Binder design against a FAS-associated death domain protein-like target

The target was a FAS-associated death domain protein-like sequence from Euarchontoglires.

Target sequence: TALYCSAPSFLDLRAAFDIVCDHIGRDWRRLARQLKVSDTRIDGIEERYPRSLMERVRESLRIWKDAEREKATVERLVEALRACQMNLVADLVEEEQQARASRRESEAVSSMSWD

Starting minibinder: SNIDAAANFFANAFKGISKKELKEMKKGMLEMVKDEPEIYKFFKDLFDAAINDPTFENIRKVFEAASKIVKVEVEGNTLYMDYGDYGIEVWRVD

Backbone model:
Amino acid sequence: TALYCSAPSFLDLRAAFDIVCDHIGRDWRRLARQLKVSDTRIDGIEERYPRSLMERVRESLRIWKDAEREKATVERLVEALRACQMNLVADLVEEEQQARASRRESEAVSSMSWD
Amino acid sequence: SNIDAAANFFANAFKGISKKELKEMKKGMLEMVKDEPEIYKFFKDLFDAAINDPTFENIRKVFEAASKIVKVEVEGNTLYMDYGDYGIEVWRVD
């Protein structure tokens, strides 16, 4: 029996979330809609976090992650950002992803598979 | 329970992996999470149990102790580990 895990990229999603939270402005609703967060939930997020754009963005991303589970990848987040024409933020996320992938190239886990 | 299912998943999976391979998996995993003390402790405890005595009971204790940090769910041959803001890690046996 072989044991596989998703790539050690699960911390990559948090790094991407941090970048989005730091750079997304008032267009957070557009991103949330692109990530398939319903308008009812978007309204609830704003009511819950009326004074913190960062918390509204982070909660939107968390809802997306929970709904998509393992399919919530950095690549799909970048696709959503570009679909919203947030290309500068998408570039920052991709640059961070590339840097993190380069650091992992020197690590060997012979009995685990990387997807 | 979800913890029981996760403990069964790993107890069965770890039995098929040599101690040498488990030690290398431990080293690689701990390096990746070295800056996150609570996640580091969880993986250290999990792989230490796997290396020393991978019984259902020993692995279950690891998940119980980490239940505030990681939520688990097993669906078939797949285990989902949800670390909140860190993301979801997927483990699978074939």
């Amino acid at each position: 029996t072989a044991l596989y895990c998703s790539a050690p990229s699960f911390l990559d999603l948090r790094a991407a979330f941090d970048i989005v939270c730091d750079h997304i402005g008032r267009d957070w609703r557009r991103l949330a809609r692109q990530l398939k967060v319903s308008d009812t939930r978007i309204d609830g997020i704003e009511e819950r976090y009326p004074r913190s754009l960062m918390e509204r963005v982070r909660e939107s991303l968390r809802i997306w992650k929970d709904a998509e589970r393992e399919k919530a990848t950095v690549e799909r987040l970048v696709e959503a950002l570009r679909a919203c024409q947030m290309n500068l933020v998408a570039d920052l996320v991709e640059e961070e992803q590339q840097a993190r992938a380069s650091r992992r190239e020197s690590e060997a886990v012979s009995s685990m598979s990387w997807d | 329970s979800n913890i029981d299912a996760a403990a069964n998943f790993f107890a069965n999976a770890f039995k098929g992996i040599s101690k040498k391979e488990l030690k290398e998996m431990k080293k690689g995993m701990l390096e990746m999470v070295k800056d996150e003390p609570e996640i580091y402790k969880f993986f250290k405890d999990l792989f230490d149990a796997a290396i020393n005595d991978p019984t259902f009971e020993n692995i279950r204790k690891v998940f119980e102790a980490a239940s505030k940090i990681v939520k688990v769910e097993v669906e078939g041959n797949t285990l989902y580990m949800d670390y909140g803001d860190y993301g979801i890690e997927v483990w699978r046996v074939d």

All structures and effects on binding described here were computed, and are at best reasonable estimates rather than measurements.

(1) The binder replacements G28->V/M32->Q/Y86->D gave a predicted loss relative to the starting design. The first two lay in the second helix and the third in a loop. Neither design could be placed reliably on the target, so no contacts were available to explain the difference. The starting design remained the template, the best design so far on which each new round was built.

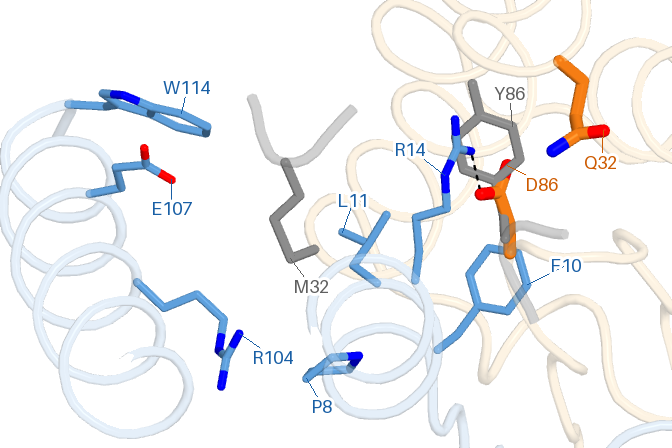
Binder replacements Y86->D and M32->Q, with old side chains in gray, new ones in orange and target residues, including F10, L11 and R14, in blue. Each close-up shows one of several predicted models, with close polar atoms joined by dashes; the text follows the consensus of the predictions, so the two can differ.

(2) M29->A/W91->L, in the binder's second helix and third strand, brought a predicted loss. Both replacements made a hydrophobic side chain smaller, but the binding arrangement was still uncertain, and the loss could not be traced to either position. The template was kept.

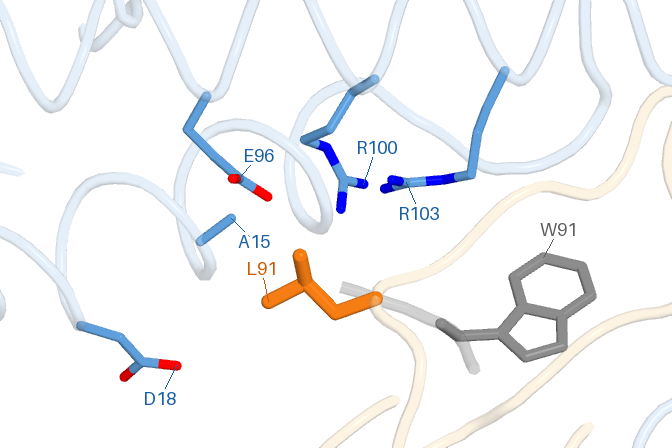
W91->L, with the old binder laid onto the new pose and target A15, D18, E96, R100 and R103 shown.

(3) With E89->M, in the binder's third strand, there was a predicted gain. Whereas the glutamate design had no dependable placement, the methionine lay against target C5, A7 and F10. These form a largely nonpolar patch, where a carboxylate would be costly to bury and a flexible, hydrophobic side chain can fit closely. That match probably helped to settle the binder on the target, and the variant became the template.

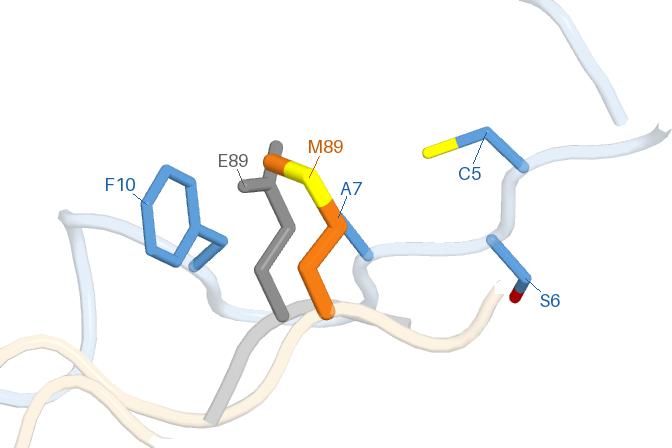
E89->M with target C5, S6, A7 and F10.

(4) Y83->F/Y86->D produced a further predicted gain. In the binder's second strand, position 83 touched target F10 with or without its hydroxyl. In the following loop, D86 preserved the tyrosine's backbone hydrogen bond and contact with target L11, and exchanged a simple contact with target R14 for a salt bridge. Elsewhere, binder V33 reached target F10, while binder D85 lost touch with target F17. The new charge pair and a less polar neighbor for target F10 were both plausible contributors, but were not tested separately. Both replacements were carried forward, including Y86->D, which had been part of the losing combination in round 1.

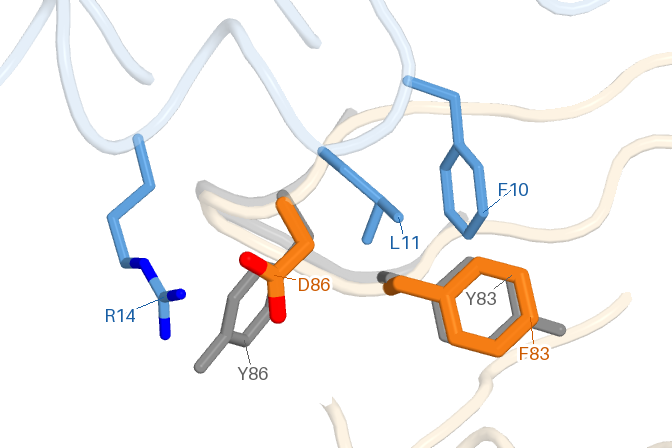
Y86->D and Y83->F with target F10, L11 and R14.

(5) The pair D85->Y/I88->F yielded a predicted gain. In the binder loop, D85 had touched target R14 and formed a salt bridge with target R58. The tyrosine gave up that bridge but kept the backbone hydrogen bond to R14, and spread across target R14, F17, R58 and R62. An aromatic ring suits such a surface because it can lie against both another ring and the long side chains of arginines. In the third strand, F88 retained the isoleucine's contacts with target K65 and R69 and added E70. The broader coverage may have accounted for the gain, although the share of each replacement was unknown. Both entered the template.

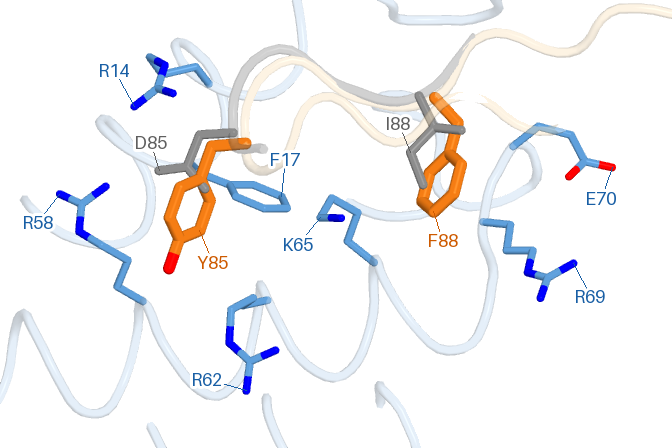
D85->Y and I88->F with target R14, F17, R58, R62, K65, R69 and E70.

(6) G87->F, in the binder's third strand, caused a large predicted loss. The glycine had only grazed target F10 and L13, whereas the new ring rested against target P8 and F10. Binder M32 also reached target P8, and binder Y85 gained a contact and a backbone hydrogen bond with target L13. However, binder V33 and I39 parted from target F10, and the salt bridge from binder E75 to target R69 disappeared. In this sequence, the ring was apparently accommodated only at the expense of existing interactions. The template did not change.

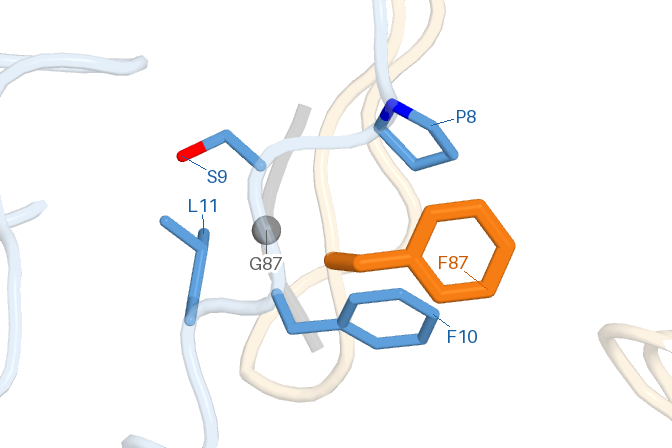
G87->F, with the old binder laid onto the new pose and target P8, S9, F10 and L11 shown.

(7) A large predicted loss followed D4->E/G87->F/R92->I. In the template, binder D4 in the first helix had no consistent target partner, G87 lightly touched target F10 and L13, and R92 in the third strand made a backbone hydrogen bond with target Y4. The variant had no well-defined position on the target. G87->F was a suspect after round 6, but the three effects could not be separated, and the variant was set aside.

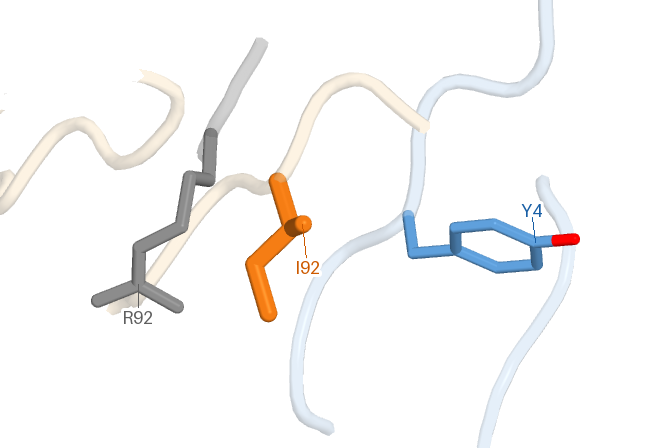
R92->I with target Y4.

(8) G87->F/R92->I, without the helix replacement, also gave a large predicted loss. The binder again could not be placed with confidence, so neither the phenylalanine's contacts nor the backbone bond to target Y4 could be assessed. D4->E was therefore not needed to produce such a loss, and isoleucine at binder position 92 did not by itself make the ring at 87 acceptable. The template from round 5 stood.

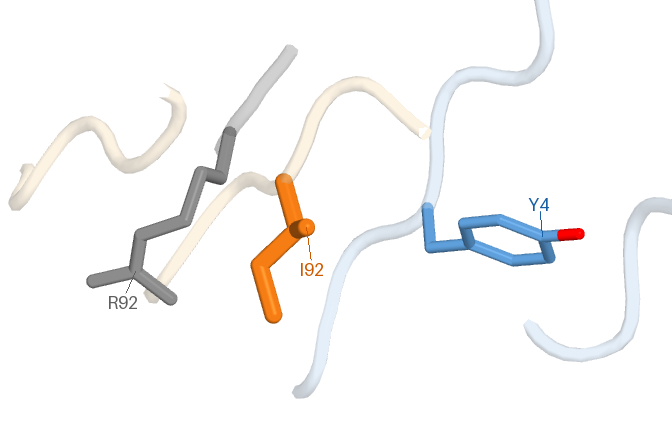
The binder replacement R92->I beside target Y4.

(9) G87->F/F88->I/R92->I resulted in a large predicted gain. The binder shifted on the target, and F87 now lay among target F10, L13, R14, F17 and K65, where the glycine had only brushed F10 and L13. Binder position 88, restored to its original isoleucine, left target K65, R69 and E70 and made only glancing contact with S6 and F10. Binder I92 kept the backbone bond to target Y4. In the new arrangement, binder M32 met target P8, and binder D35 touched target R100 and formed a salt bridge with R103. Binder V33 and I39 lost target F10, and binder E73 lost its salt bridge to target R69.

This variant differed from that of round 8 only by F88->I, which was therefore decisive in this background. A reasonable inference was that adjacent phenylalanines at 87 and 88 could not both be accommodated, and that the smaller neighbor let F87 reach a site lined by hydrophobic groups and the aliphatic parts of basic side chains. Whether R92->I helped remained unknown. All three replacements passed into the template.

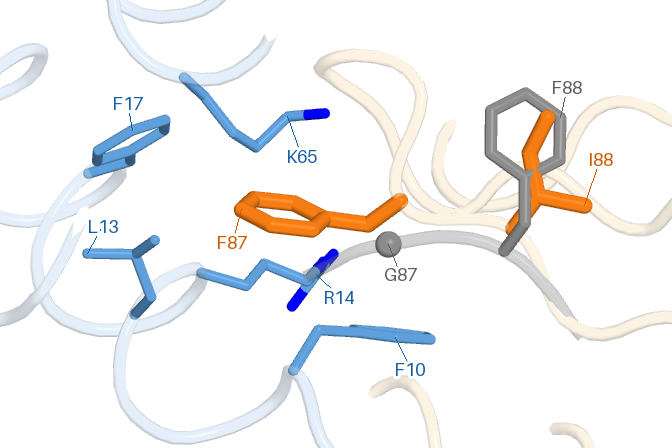
G87->F and F88->I, with the old binder laid onto the new pose and target F10, L13, R14, F17 and K65 shown.

(10) D35->E, in the loop after the binder's second helix, left predicted binding essentially unchanged. The aspartate had formed salt bridges with target R103 and R104, along with a contact and a backbone-mediated hydrogen bond to R100. The longer glutamate kept the R100 contact and the R103 bridge but not the other interactions. This arginine cluster seemed to accept either acid, perhaps because its flexible side chains could adjust. The template retained D35.

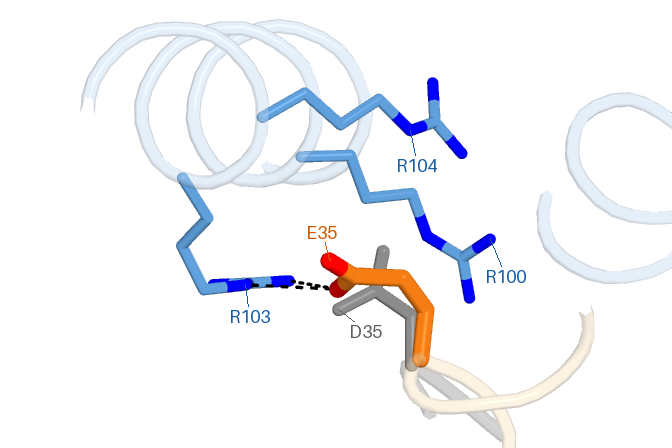
D35->E with target R100, R103 and R104.

(11) F9->N, in the binder's first helix, led to a large predicted loss. The phenylalanine had rested against target L3, and with asparagine the complex no longer had a reliable geometry. A small polar amide is a poor substitute for a ring beside a leucine, so the replacement probably weakened this hydrophobic contact, though it may also have disturbed the binder's own fold. It was not adopted.

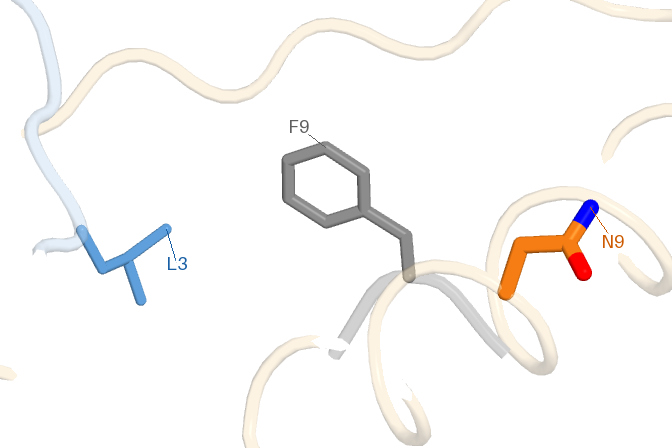
F9->N, with the variant laid onto the earlier design's pose and target L3 shown.

(12) For F83->Q/Y85->E/I92->V, the outcome was a large predicted loss. Binder F83 had touched target F10 and R14. Binder Y85 had covered target R14, F17, C21 and R58, with hydrogen bonds to D18 and R58 and a backbone-mediated one to K65, while I92 had paired with the backbone of target Y4. The variant's placement was uncertain. Exchanging two interface rings for polar side chains seemed a likelier cause than shortening a residue that bonded through its backbone, but no replacement was isolated. The template was left as it was.

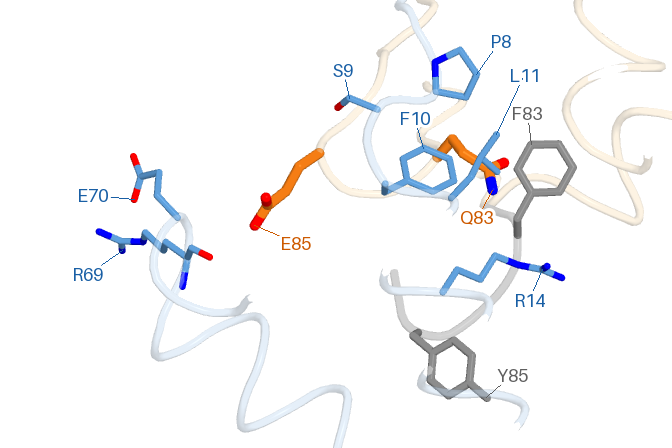
Y85->E and F83->Q, with the variant laid onto the earlier design's pose and target residues including F10, L11, R14, R69 and E70 shown.

(13) E31->H/E36->Y incurred a large predicted loss. Binder E31, in the second helix, had sat near the like charge of target E107, a repulsion that histidine might have relieved. Binder E36, in the next loop, had touched target L11 and formed salt bridges with both R14 and R100, which a neutral tyrosine could not reproduce. No dependable complex emerged. Removal of the bridging acid was the more evident explanation, though an untested one, and both glutamates stayed in the template.

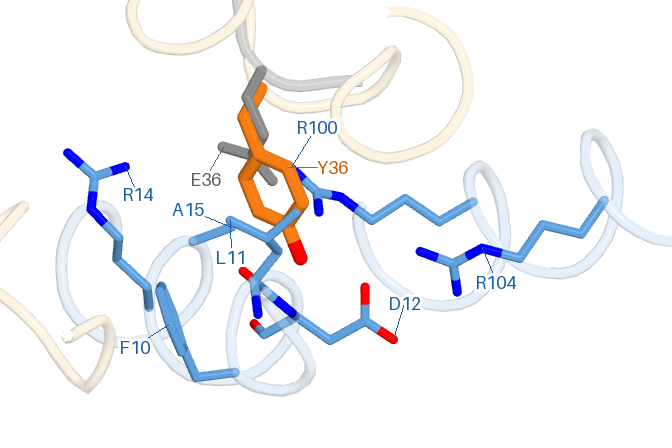
E36->Y, with the variant laid onto the earlier design's pose and target residues including L11, R14, R100 and R104 shown.

(14) Combining K34->P/D35->E/I88->V gave a large predicted loss. In the template, binder K34 formed a salt bridge with target E107, D35 engaged target R100, R103 and R104, and I88 only skimmed target S6 and F10. The variant could not be positioned reliably. Since D35->E alone had been neutral, suspicion fell mainly on the proline, which removed a charge and would constrain the loop backbone. A contribution from V88 could not be excluded, given the sensitivity of that position in round 9. None of the three was kept.

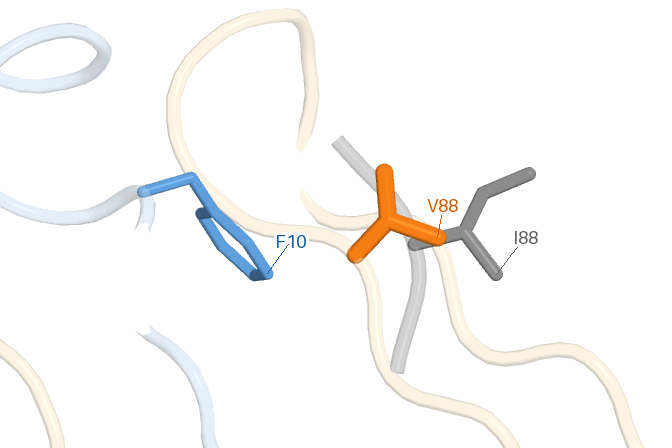
I88->V, with the variant laid onto the earlier design's pose and target F10 shown.

(15) The single loop replacement Y85->R produced a large predicted loss and left the binding arrangement unresolved. The binder's tyrosine had combined ring contacts on target R14, F17, C21 and R58 with hydrogen bonds to D18 and R58. Arginine could in principle pair with D18, but it lacked the ring and would bring positive charge close to target R14 and R58. The site appeared to prefer a neutral aromatic group able to hydrogen-bond, and the template kept Y85.

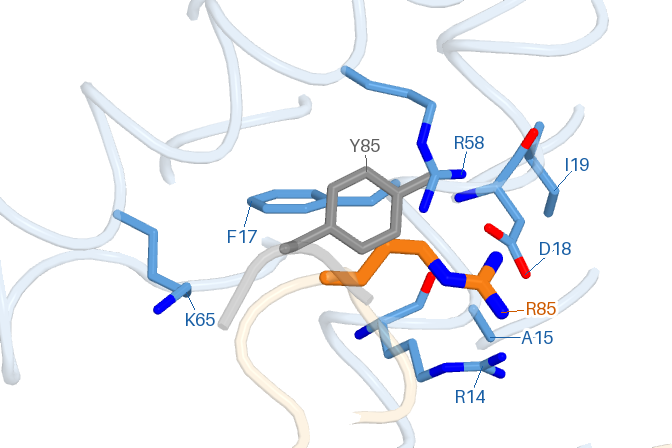
Y85->R, with the variant laid onto the earlier design's pose and target residues including R14, F17, D18, R58 and K65 shown.

(16) I39->Y, in the binder's third helix, registered a large predicted loss. The isoleucine had lain against target R14, whereas the tyrosine variant had no trustworthy placement. Target R14 was already surrounded by binder E36, F83, Y85 and F87, so a longer, rigid side chain may have crowded this junction. The template was unchanged.

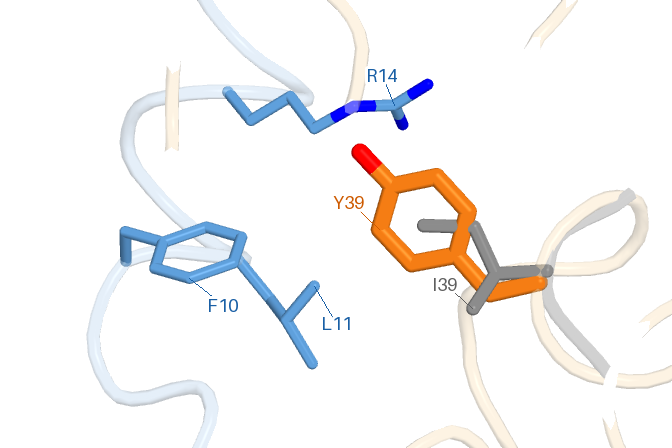
I39->Y, with the variant laid onto the earlier design's pose and target F10, L11 and R14 shown.

(17) D35->E/Y85->D/I92->R ended in a large predicted loss. Binder E35 kept the salt bridge to target R103 but lost that to R104 and approached the like charge of target E96. Binder R92 maintained the backbone bond to target Y4. Binder D85 formed a salt bridge with target R58 and touched R62, but gave up the tyrosine's contacts with R14, F17 and C21 and its hydrogen bond to D18. Binder D86 also lost its close contact with target R62. In keeping with rounds 5, 12 and 15, a charge at position 85 seemed unable to make up for the ring, although the accompanying replacements may have contributed. The variant was discarded.

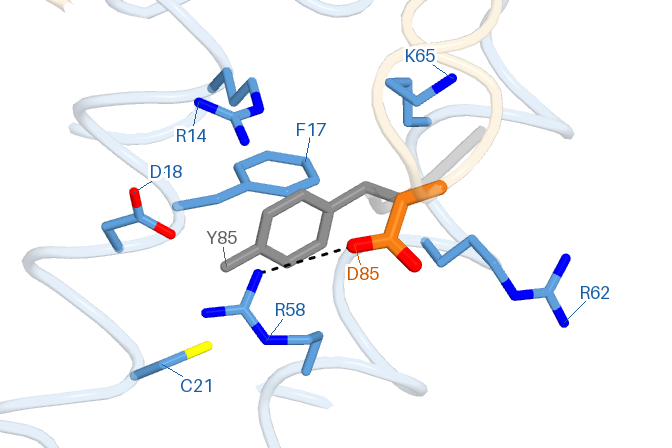
Y85->D with target R14, F17, D18, C21, R58, R62 and K65.

The best design overall was the template from round 9, which carried Y83->F/D85->Y/Y86->D/G87->F/E89->M/R92->I. It showed a large predicted gain over the starting design, and its interface was modelled with confidence.

Final minibinder: SNIDAAANFFANAFKGISKKELKEMKKGMLEMVKDEPEIYKFFKDLFDAAINDPTFENIRKVFEAASKIVKVEVEGNTLYMDFGYDFIMVWIVD

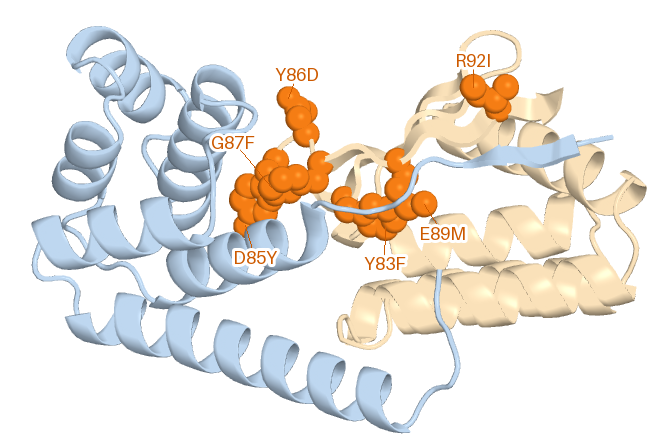
The whole final complex, with the target in pale blue, the binder in pale orange and side chains that differ from the start as orange spheres.

The predictions favored a binder that covered the target's helical face around F10, R14 and F17 with aromatic side chains: phenylalanines at binder positions 83 and 87, and a tyrosine at 85 that also hydrogen-bonded to target D18 and R58. The ring at 87 was favored with isoleucine beside it at 88. Binder M89 supplied a flexible hydrophobic group for target C5, P8 and F10. Binder V90, I92 and D94 paired through their backbones with target S6, Y4 and A2, while binder F9, F10, A13, F14, I17 and W91 gathered around target L3.

Around these contacts, the modelled interface matched charges. Binder K34 paired with target E107, an acid at 35 with R103, E36 with R14 and R100, and D86 with R62. The predictions argued against a charged residue at binder position 85 or 89, a small polar one at 9, a bulky ring at 39, and phenylalanines at both 87 and 88. Less certainly, since these were tried only in combinations, they also disfavored proline at 34, glutamine at 83 and removal of the acid at 36.